The target is an anti-sigma factor antagonist from the PVC group of bacteria, possibly one domain of it.

Target sequence: MKIEVRNESGVAIIKPDGRMDFNALSEFTGALNRSIQEGANKILIDFSSLEYMSSAGIRALMEGMKRLEPRHGVMAFCDLHPQIKELFEVVQLNKIFPIYSSEFEALDALMS

Starting nanobody, numbered sequentially along its chain: EVQLVESGGGLVQAGGSLRLSCVASGITLENNITAWYRQPPGNERDWVATILSDYPYYADSVKGRFTVSRDNAKNTLYLQMNSLEPEDTATYYCWDYDANIWGQGTLVTVSS

The two are predicted to dock like this:
């Protein structure tokens, strides 16, 4: 699994590629935590190349959001594959996190 | 071998209550995403309730009437169903997201 991390106009963008297995989860959570520790307040996670996420992955997202809350940070998602979108719906994360159809839409919303 | 085994179904009058159980073996339910689905006669399987860690989520049709919970010592998922209606008649299935397994189901029939 590859993880791309970049910054676009004050938004930290994290893009996992492949399956979030045990090793990839640790690498993903490490990238997320480093961005938060470095002061990122706007985090976009691009799921366009993510094929699978475990329950542990979902919990890591929730923990990251809790770390952003005290400083009014935002965690958002884009380009969910249908299976990941269904997962978000059955745990109702689609009611907690902003979800966009593309990276462009997400960045436009987050930079406003 | 990984198994989910549902029990507690039966015939109940409208307005009554039932408690369903789902006993897991070969996996530990704690911190997993586990859910209840139901399949009404002649219809598709519908989502009912999910538990993620200790956070419950409900379909609108069952909110306020059903409660999902988990007993970690017994490795058992529960569904407490109150104020049952004839439209609740279905085979109820337990599902674990991480293992992607289903139980064989338990039939609930709600009579007028």
């Amino acid at each position: 699994m590859k993880i791309e991390v970049r910054n676009e106009s004050g938004v930290a963008i994290i893009k996992p590629d492949g399956r979030m297995d045990f090793n990839a989860l640790s690498e993903f959570t490490g990238a997320l935590n480093r961005s938060i520790q470095e002061g990122a307040n706007k985090i976009l996670i691009d799921f366009s190349s993510l094929e699978y996420m475990s329950s542990a992955g979902i919990r890591a997202l929730m923990e990251g959001m809790k770390r952003l809350e005290p400083r009014h940070g935002v965690m958002a998602f884009c380009d969910l594959h249908p299976q990941i979108k269904e997962l978000f719906e059955v745990v109702q994360l689609n009611k907690i996190f902003p979800i966009y159809s593309s990276e462009f839409e997400a960045l436009d919303a987050l930079m406003s | 071998e990984v198994q989910l085994v549902e029990s507690g179904g039966g015939l109940v009058q409208a307005g009554g209550s039932l408690r369903l159980s789902c006993v897991a073996s070969g996996i530990t339910l704690e911190n997993n995403i586990t859910a209840w689905y139901r399949q009404p006669p002649g219809n598709e399987r519908d989502w009912v309730a999910t538990i993620l860690s200790d956070y419950p989520y409900y379909a609108d049709s069952v909110k306020g009437r059903f409660t999902v919970s988990r007993d970690n010592a017994k490795n058992t998922l529960y569904l407490q169903m109150n104020s049952l209606e004839p439209e609740d008649t279905a085979t109820y299935y337990c599902w674990d997201y991480d293992a992607n397994i289903w139980g064989q189901g338990t039939l609930v029939t709600v009579s007028s």

All structures and binding effects here are model predictions, and experiments might show something different.

## Leu52 and Tyr97

What does Leu52→Gln + Tyr97→Phe do to the starting nanobody, our first template? The modelled interaction gets much weaker. In the template, CDR2's Leu52 rests against target Ile58 and Val91, while CDR3's Tyr97 lies along target Tyr52, Met53, Ser54 and Leu87 and hydrogen-bonds to the Met53 backbone. The mutant cannot be placed reliably. A polar amide on a greasy patch or the missing hydroxyl could be responsible.

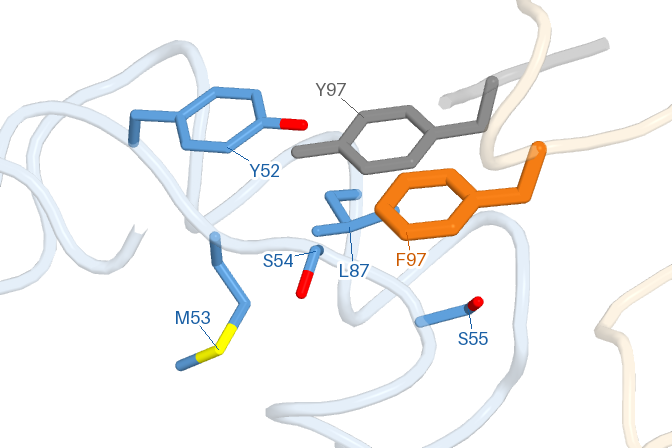
Tyr97→Phe near target Tyr52, Met53, Ser54 and Leu87, with the old side chain gray, the new one orange and target residues blue. Throughout, dashed lines are the polar contacts of just the one model drawn; the text counts only contacts that most of the models share.

## Asn31 and Tyr97

How about Asn31→Ser + Tyr97→Asp? The predicted effect is strongly negative, with no trustworthy pose. CDR1's Asn31 leans on target Arg59 and hydrogen-bonds to it through the backbone, which serine could also do. That makes the new charge beside target Leu87 the likelier culprit, though neither swap is tested alone.

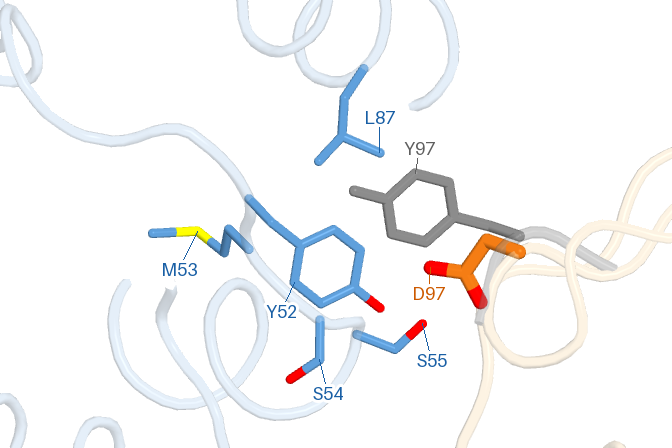
Tyr97→Asp, laid onto the template's pose, near target Tyr52, Met53 and Leu87.

## Asn32 and Tyr97

Where does Asn32→Gln + Tyr97→Leu take us? To a weaker modelled interaction and an uncertain pose. The binder's Asn32 only grazes target Ser55 and Arg59, so Tyr97 has more to lose. Leucine is hydrophobic, but may fit differently and has no side-chain hydrogen bond to offer.

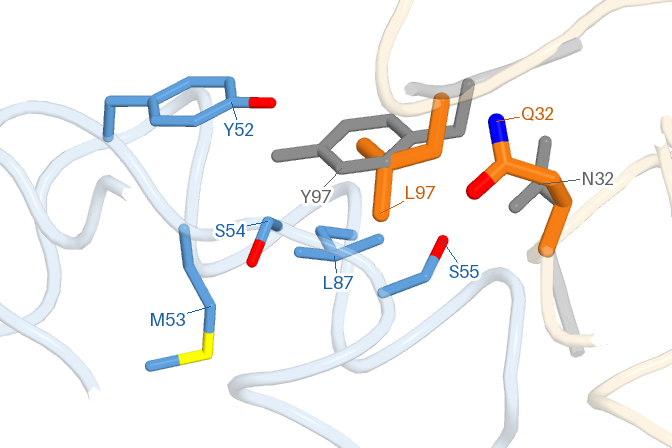
Asn32→Gln + Tyr97→Leu, with target Tyr52, Met53, Ser54, Ser55 and Leu87.

## Asn32 and Tyr57

What follows from Asn32→Ser + Tyr57→Gln? The predicted effect is negative. CDR2's Tyr57 covers target Val91 and Gln92, and a flexible amide is probably a poor substitute for its broad ring. Without a dependable pose, that remains an inference, and the original template stays.

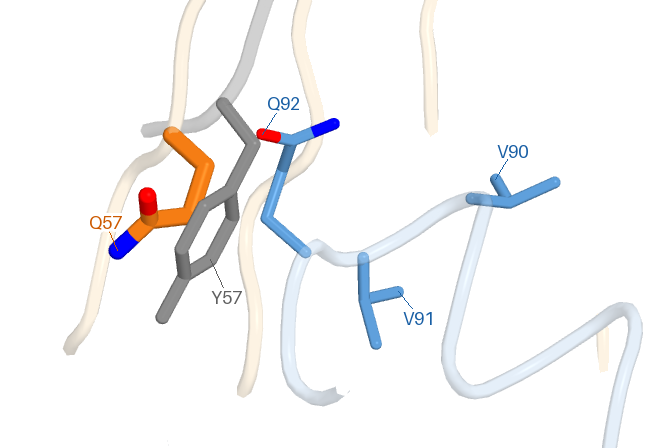
Tyr57→Gln near target Val90, Val91 and Gln92.

## Ser53

What happens with Ser53→Asp alone? The modelled interaction gets stronger. This CDR2 serine hardly reaches target Arg59, whereas aspartate settles against it and forms a salt bridge, the likely source of the gain. Elsewhere, framework Tyr37 gains a hydrogen bond to target Glu86, while the binder's Asp98 loses its packing on target Ser55. This mutant becomes the template.

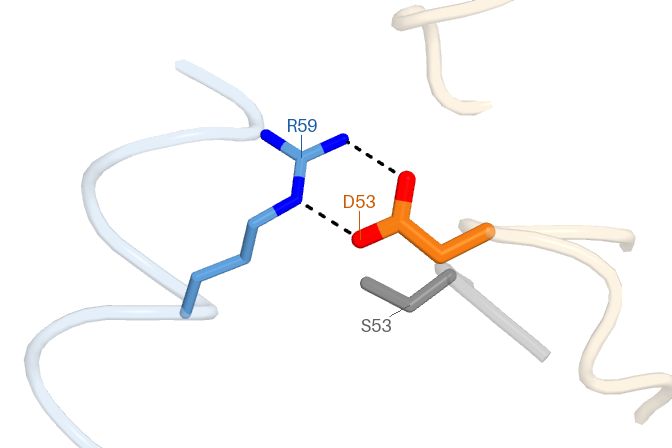
Ser53→Asp beside target Arg59.

## Tyr97

And Tyr97→Val, on the new template? The predicted effect is about neutral. Valine keeps contact with target Leu87 and adds Ser54, but gives up Tyr52 and the hydrogen bond to Met53. A few other contacts slip, including framework Trp47 against target Gln92. These losses do not explain the even outcome, but the large ring is evidently dispensable here. Valine is not kept.

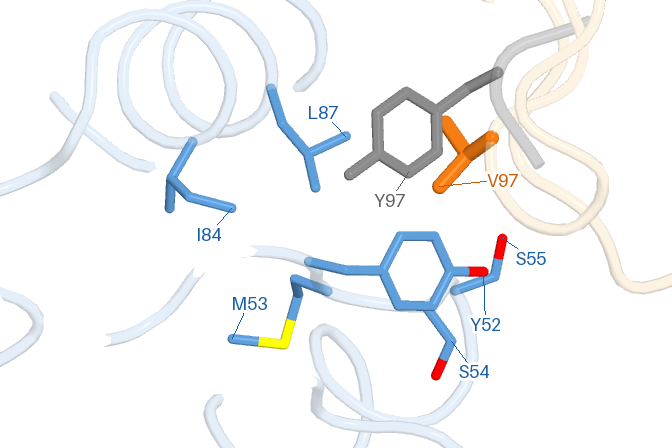
Tyr97→Val among target Tyr52, Met53, Ser54, Ile84 and Leu87.

## Thr50 and Tyr57

What do we get from Thr50→Ile + Tyr57→Leu in CDR2? A weaker modelled interaction. Thr50 touches target Val90 and hydrogen-bonds to its backbone, a bond isoleucine's side chain cannot make. The pose shifts: Ile50 takes over target Val91 and Gln92, and Leu57 slides to Gln92 and Ile96. New packing appears on target Met62 and Lys95, but the salt bridge to Arg59 and the bond to Glu86 vanish. Greasy contacts seemingly do not repay these polar anchors.

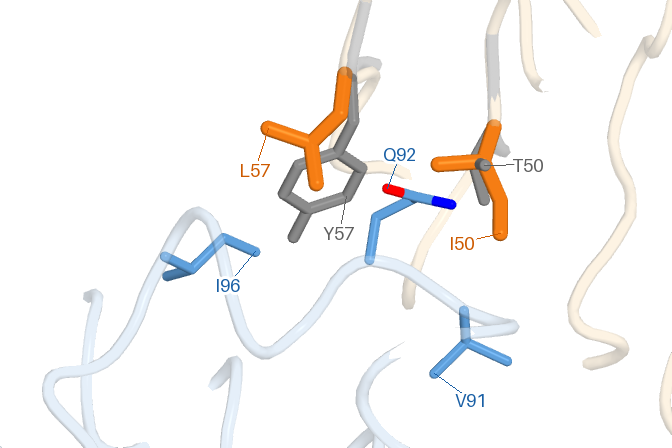
Thr50→Ile + Tyr57→Leu near target Val91, Gln92 and Ile96, with the old binder laid onto the new pose.

## Asn31 and Tyr97 again

What comes of Asn31→Gly + Tyr97→His? The modelled interaction gets much stronger. Glycine retains the backbone hydrogen bond to target Arg59. Histidine keeps the bond to the target's Met53 backbone and the contact with Leu87, trading Tyr52 for Ser54. Next door, the binder's Asp98 now nestles against target Ser54 and Ser55, although its Asp53 loses packing on Arg59.

A compact polar ring may suit this partly polar site, but glycine's flexibility could contribute too. Both swaps enter the template.

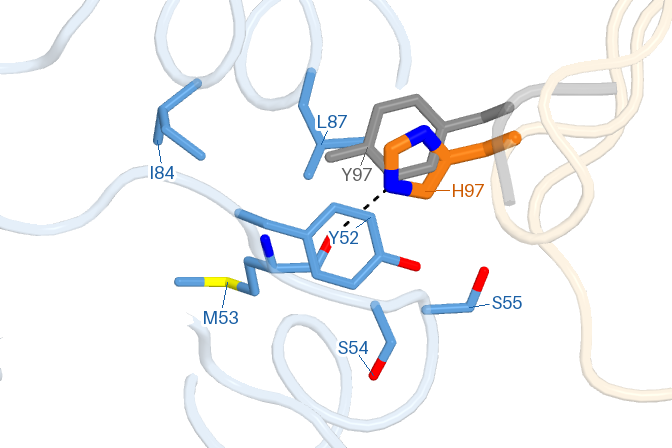
Tyr97→His among target Tyr52, Met53, Ser54, Ile84 and Leu87.

## Thr34

What is the effect of Thr34→Asn in CDR1? The modelled interaction is essentially unchanged. Neither residue makes lasting contact with the target, which fits. A new hydrogen bond from the binder's Asp98 backbone to target Tyr52 brings no evident benefit, and the template keeps threonine.

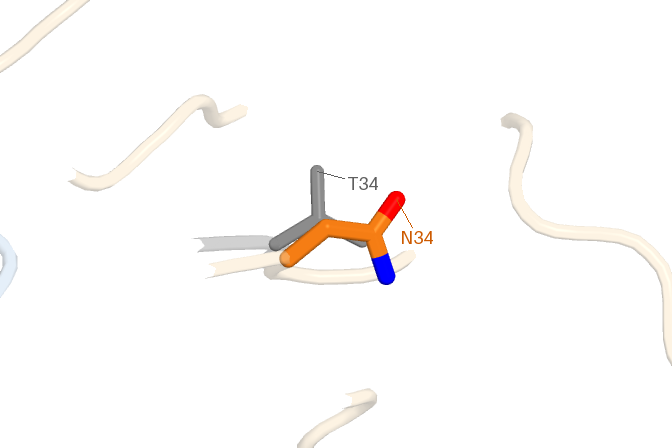
Thr34→Asn, with no target residue close enough to draw.

## Gly31 and Tyr58

How does Gly31→Asp + Tyr58→Arg fare? The predicted effect is roughly neutral. Both binder positions work through their backbones, 31 bonding to target Arg59 and 58, in CDR2, to target Gln92. These bonds survive, which probably explains why such different side chains are tolerated. The binder's Asp53 regains its packing on Arg59, but the mutant is not adopted.

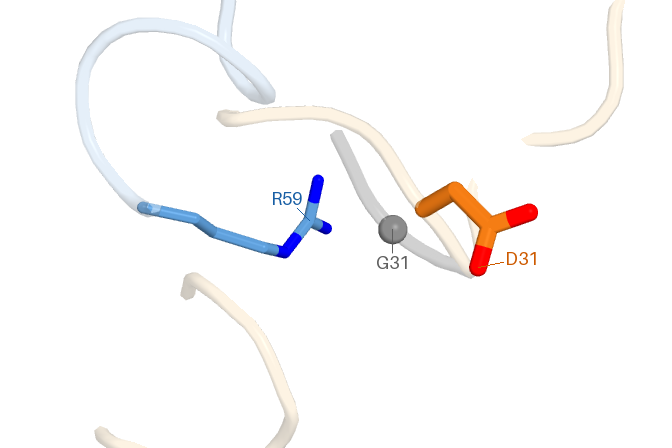
Gly31→Asp beside target Arg59.

## Leu52 and Pro56

What about Leu52→Phe + Pro56→Thr in CDR2? The predicted effect is positive. In this template Leu52 packs only against target Met62, whereas phenylalanine spreads across Ser55, Ile58, Arg59, Met62 and Val91. The binder's Tyr55 also comes to rest on Met62. Position 56 has no stable target contact before or after, so the ring filling this largely hydrophobic surface is the likelier cause, though removing proline may alter the loop. Both swaps are carried forward.

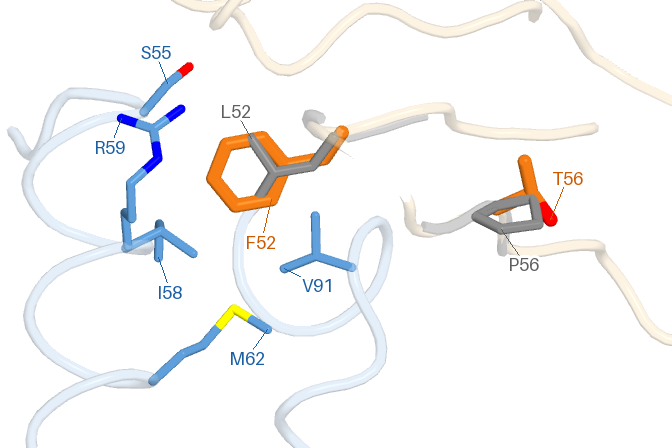
Leu52→Phe + Pro56→Thr, with target Ser55, Ile58, Arg59, Met62 and Val91.

## Phe52

What does Phe52→Ile do by itself? The modelled interaction gets weaker. Isoleucine still reaches target Ile58 and Arg59, but lets go of Ser55, Met62 and Val91. This single swap supports crediting phenylalanine in the previous mutant: the site appears to reward a broad, flat side chain beyond mere greasiness.

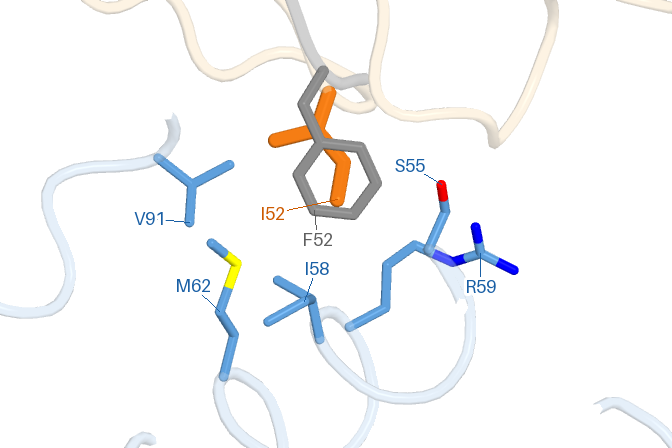
Phe52→Ile facing target Ser55, Ile58, Arg59, Met62 and Val91.

## Phe52 and Asp98

How does the template respond to Phe52→Tyr + Asp98→Tyr? Its modelled interaction gets far weaker. The tyrosine at 52 holds only target Ser55 and Val91. CDR3's Asp98 had hydrogen-bonded to both the backbone and side chain of target Ser55, and its replacement simply leans on target Tyr52.

CDR1 loosens too: Gly31 and Ile33 lose their backbone bonds to target Arg59 and Ser55, and Ile33 leaves target Ile58, despite fresh packing on target Leu87 and Glu86. The added hydroxyl at 52, the lost aspartate, or both may be at fault.

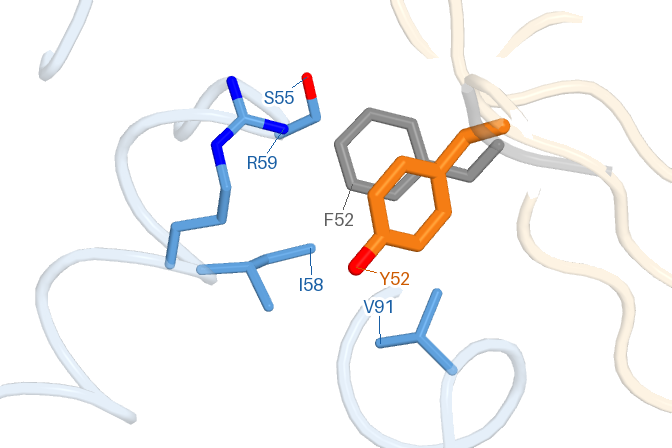
Phe52→Tyr near target Ser55, Ile58, Arg59 and Val91, with the old binder laid onto the new pose.

## Gly31 and Ile33

What results from Gly31→Tyr + Ile33→Phe in CDR1? A large negative predicted effect, and no credible pose. Ile33 fits against target Ser55, Ile58 and Val91 while its backbone bonds to Ser55. A ring there might crowd the binder's Phe52, which shares that surface. Bulk at 31 could also disturb its backbone bond to target Arg59.

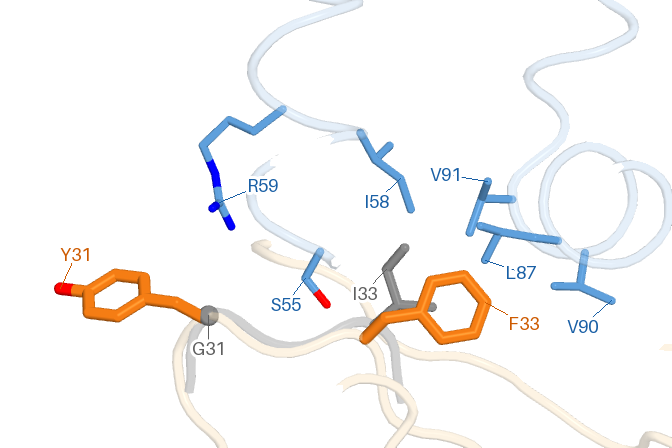
Gly31→Tyr + Ile33→Phe, with target Ser55, Ile58, Arg59, Leu87 and Val91.

## Asp98

What changes with Asp98→Asn? The modelled interaction gets weaker. Asparagine keeps the hydrogen bonds to target Ser55, but no longer packs against it or Ser54. Since the shapes are so similar, charge may be what matters: a carboxylate generally accepts stronger hydrogen bonds than an amide, especially from backbone NH groups at the start of a helix, where Ser55 sits.

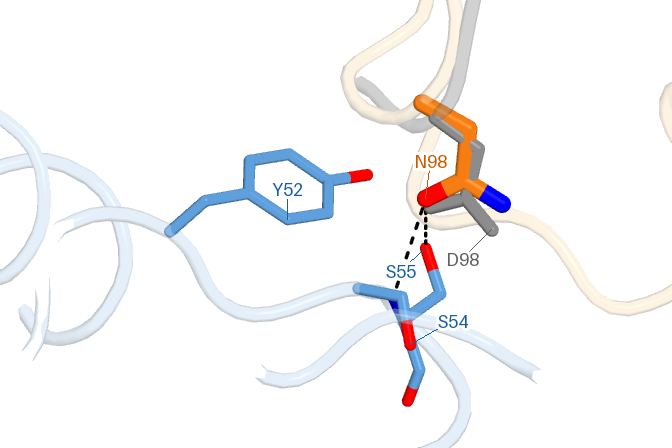
Asp98→Asn near target Tyr52, Ser54 and Ser55.

## Asn32 and Asp98

Where does Asn32→Arg + Asp98→Pro leave us? The predicted effect is sharply negative. Arg32 finds no steady partner, where asparagine brushed target Ser55. Proline touches target Tyr52 but cannot reproduce aspartate's bonds to Ser55. Although the binder's Gly31 picks up a backbone bond to Ser55, Ile33 loses its own and leaves target Ile58, and Phe52 leaves target Met62. Losing Asp98 plausibly unsettles the whole patch, though arginine may share the blame.

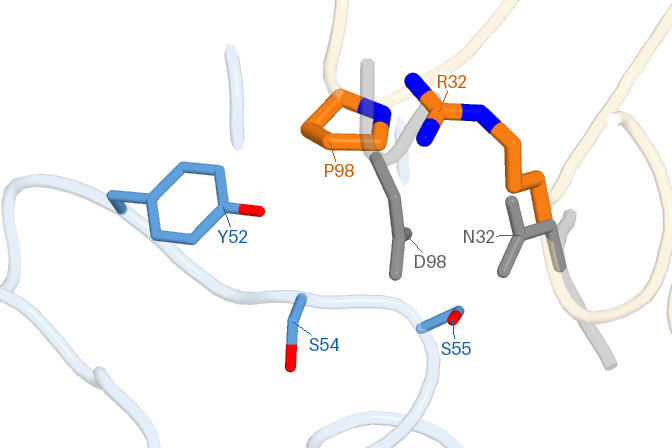
Asn32→Arg + Asp98→Pro, with target Tyr52, Ser54 and Ser55.

## What the target wants

The best design carries Asn31→Gly + Leu52→Phe + Ser53→Asp + Pro56→Thr + Tyr97→His. Its modelled interaction is much stronger than the starting nanobody's, and its interface is predicted with confidence.

Final sequence: EVQLVESGGGLVQAGGSLRLSCVASGITLEGNITAWYRQPPGNERDWVATIFDDYTYYADSVKGRFTVSRDNAKNTLYLQMNSLEPEDTATYYCWDHDANIWGQGTLVTVSS

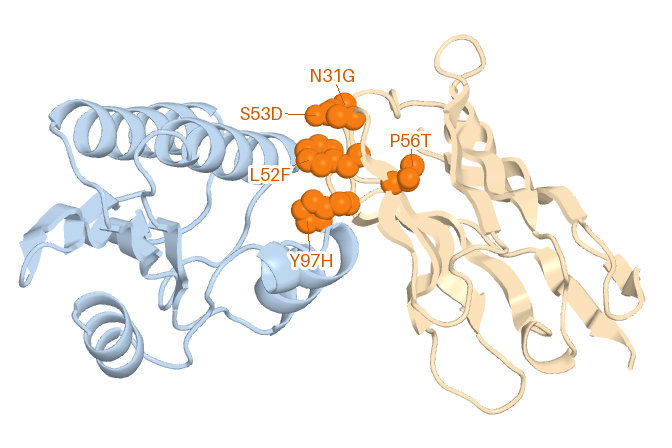
The final complex, with the target pale blue, the binder pale orange and side chains that differ from the start as orange spheres.

The predictions favor a hydrophobic core with polar anchors around it. In the core, binder Ile33 and the broad ring of Phe52 cover target Ile58 and Val91, with Phe52 and Tyr55 reaching target Met62. Binder Trp47 and Tyr57 cover the stretch from target Val90 to Gln92.

For anchors, they favor aspartate at binder 53 to pair with target Arg59, and aspartate at 98 to hold target Ser55. Binder Thr50 and His97, a small hydroxyl-bearing residue and a compact polar ring, bond to the backbones of target Val90 and Met53, while binder Tyr37 reaches target Glu86. Binder positions 31, 34 and 58 look more forgiving.

The clearest things to avoid, according to the predictions, are replacing Asp98, even with asparagine, and trading Phe52 for a smaller branched side chain. Paired swaps also caution, less conclusively, against polar groups at 52, a negative charge at 97, rings at 31 and 33, and giving up Thr50 or Tyr57.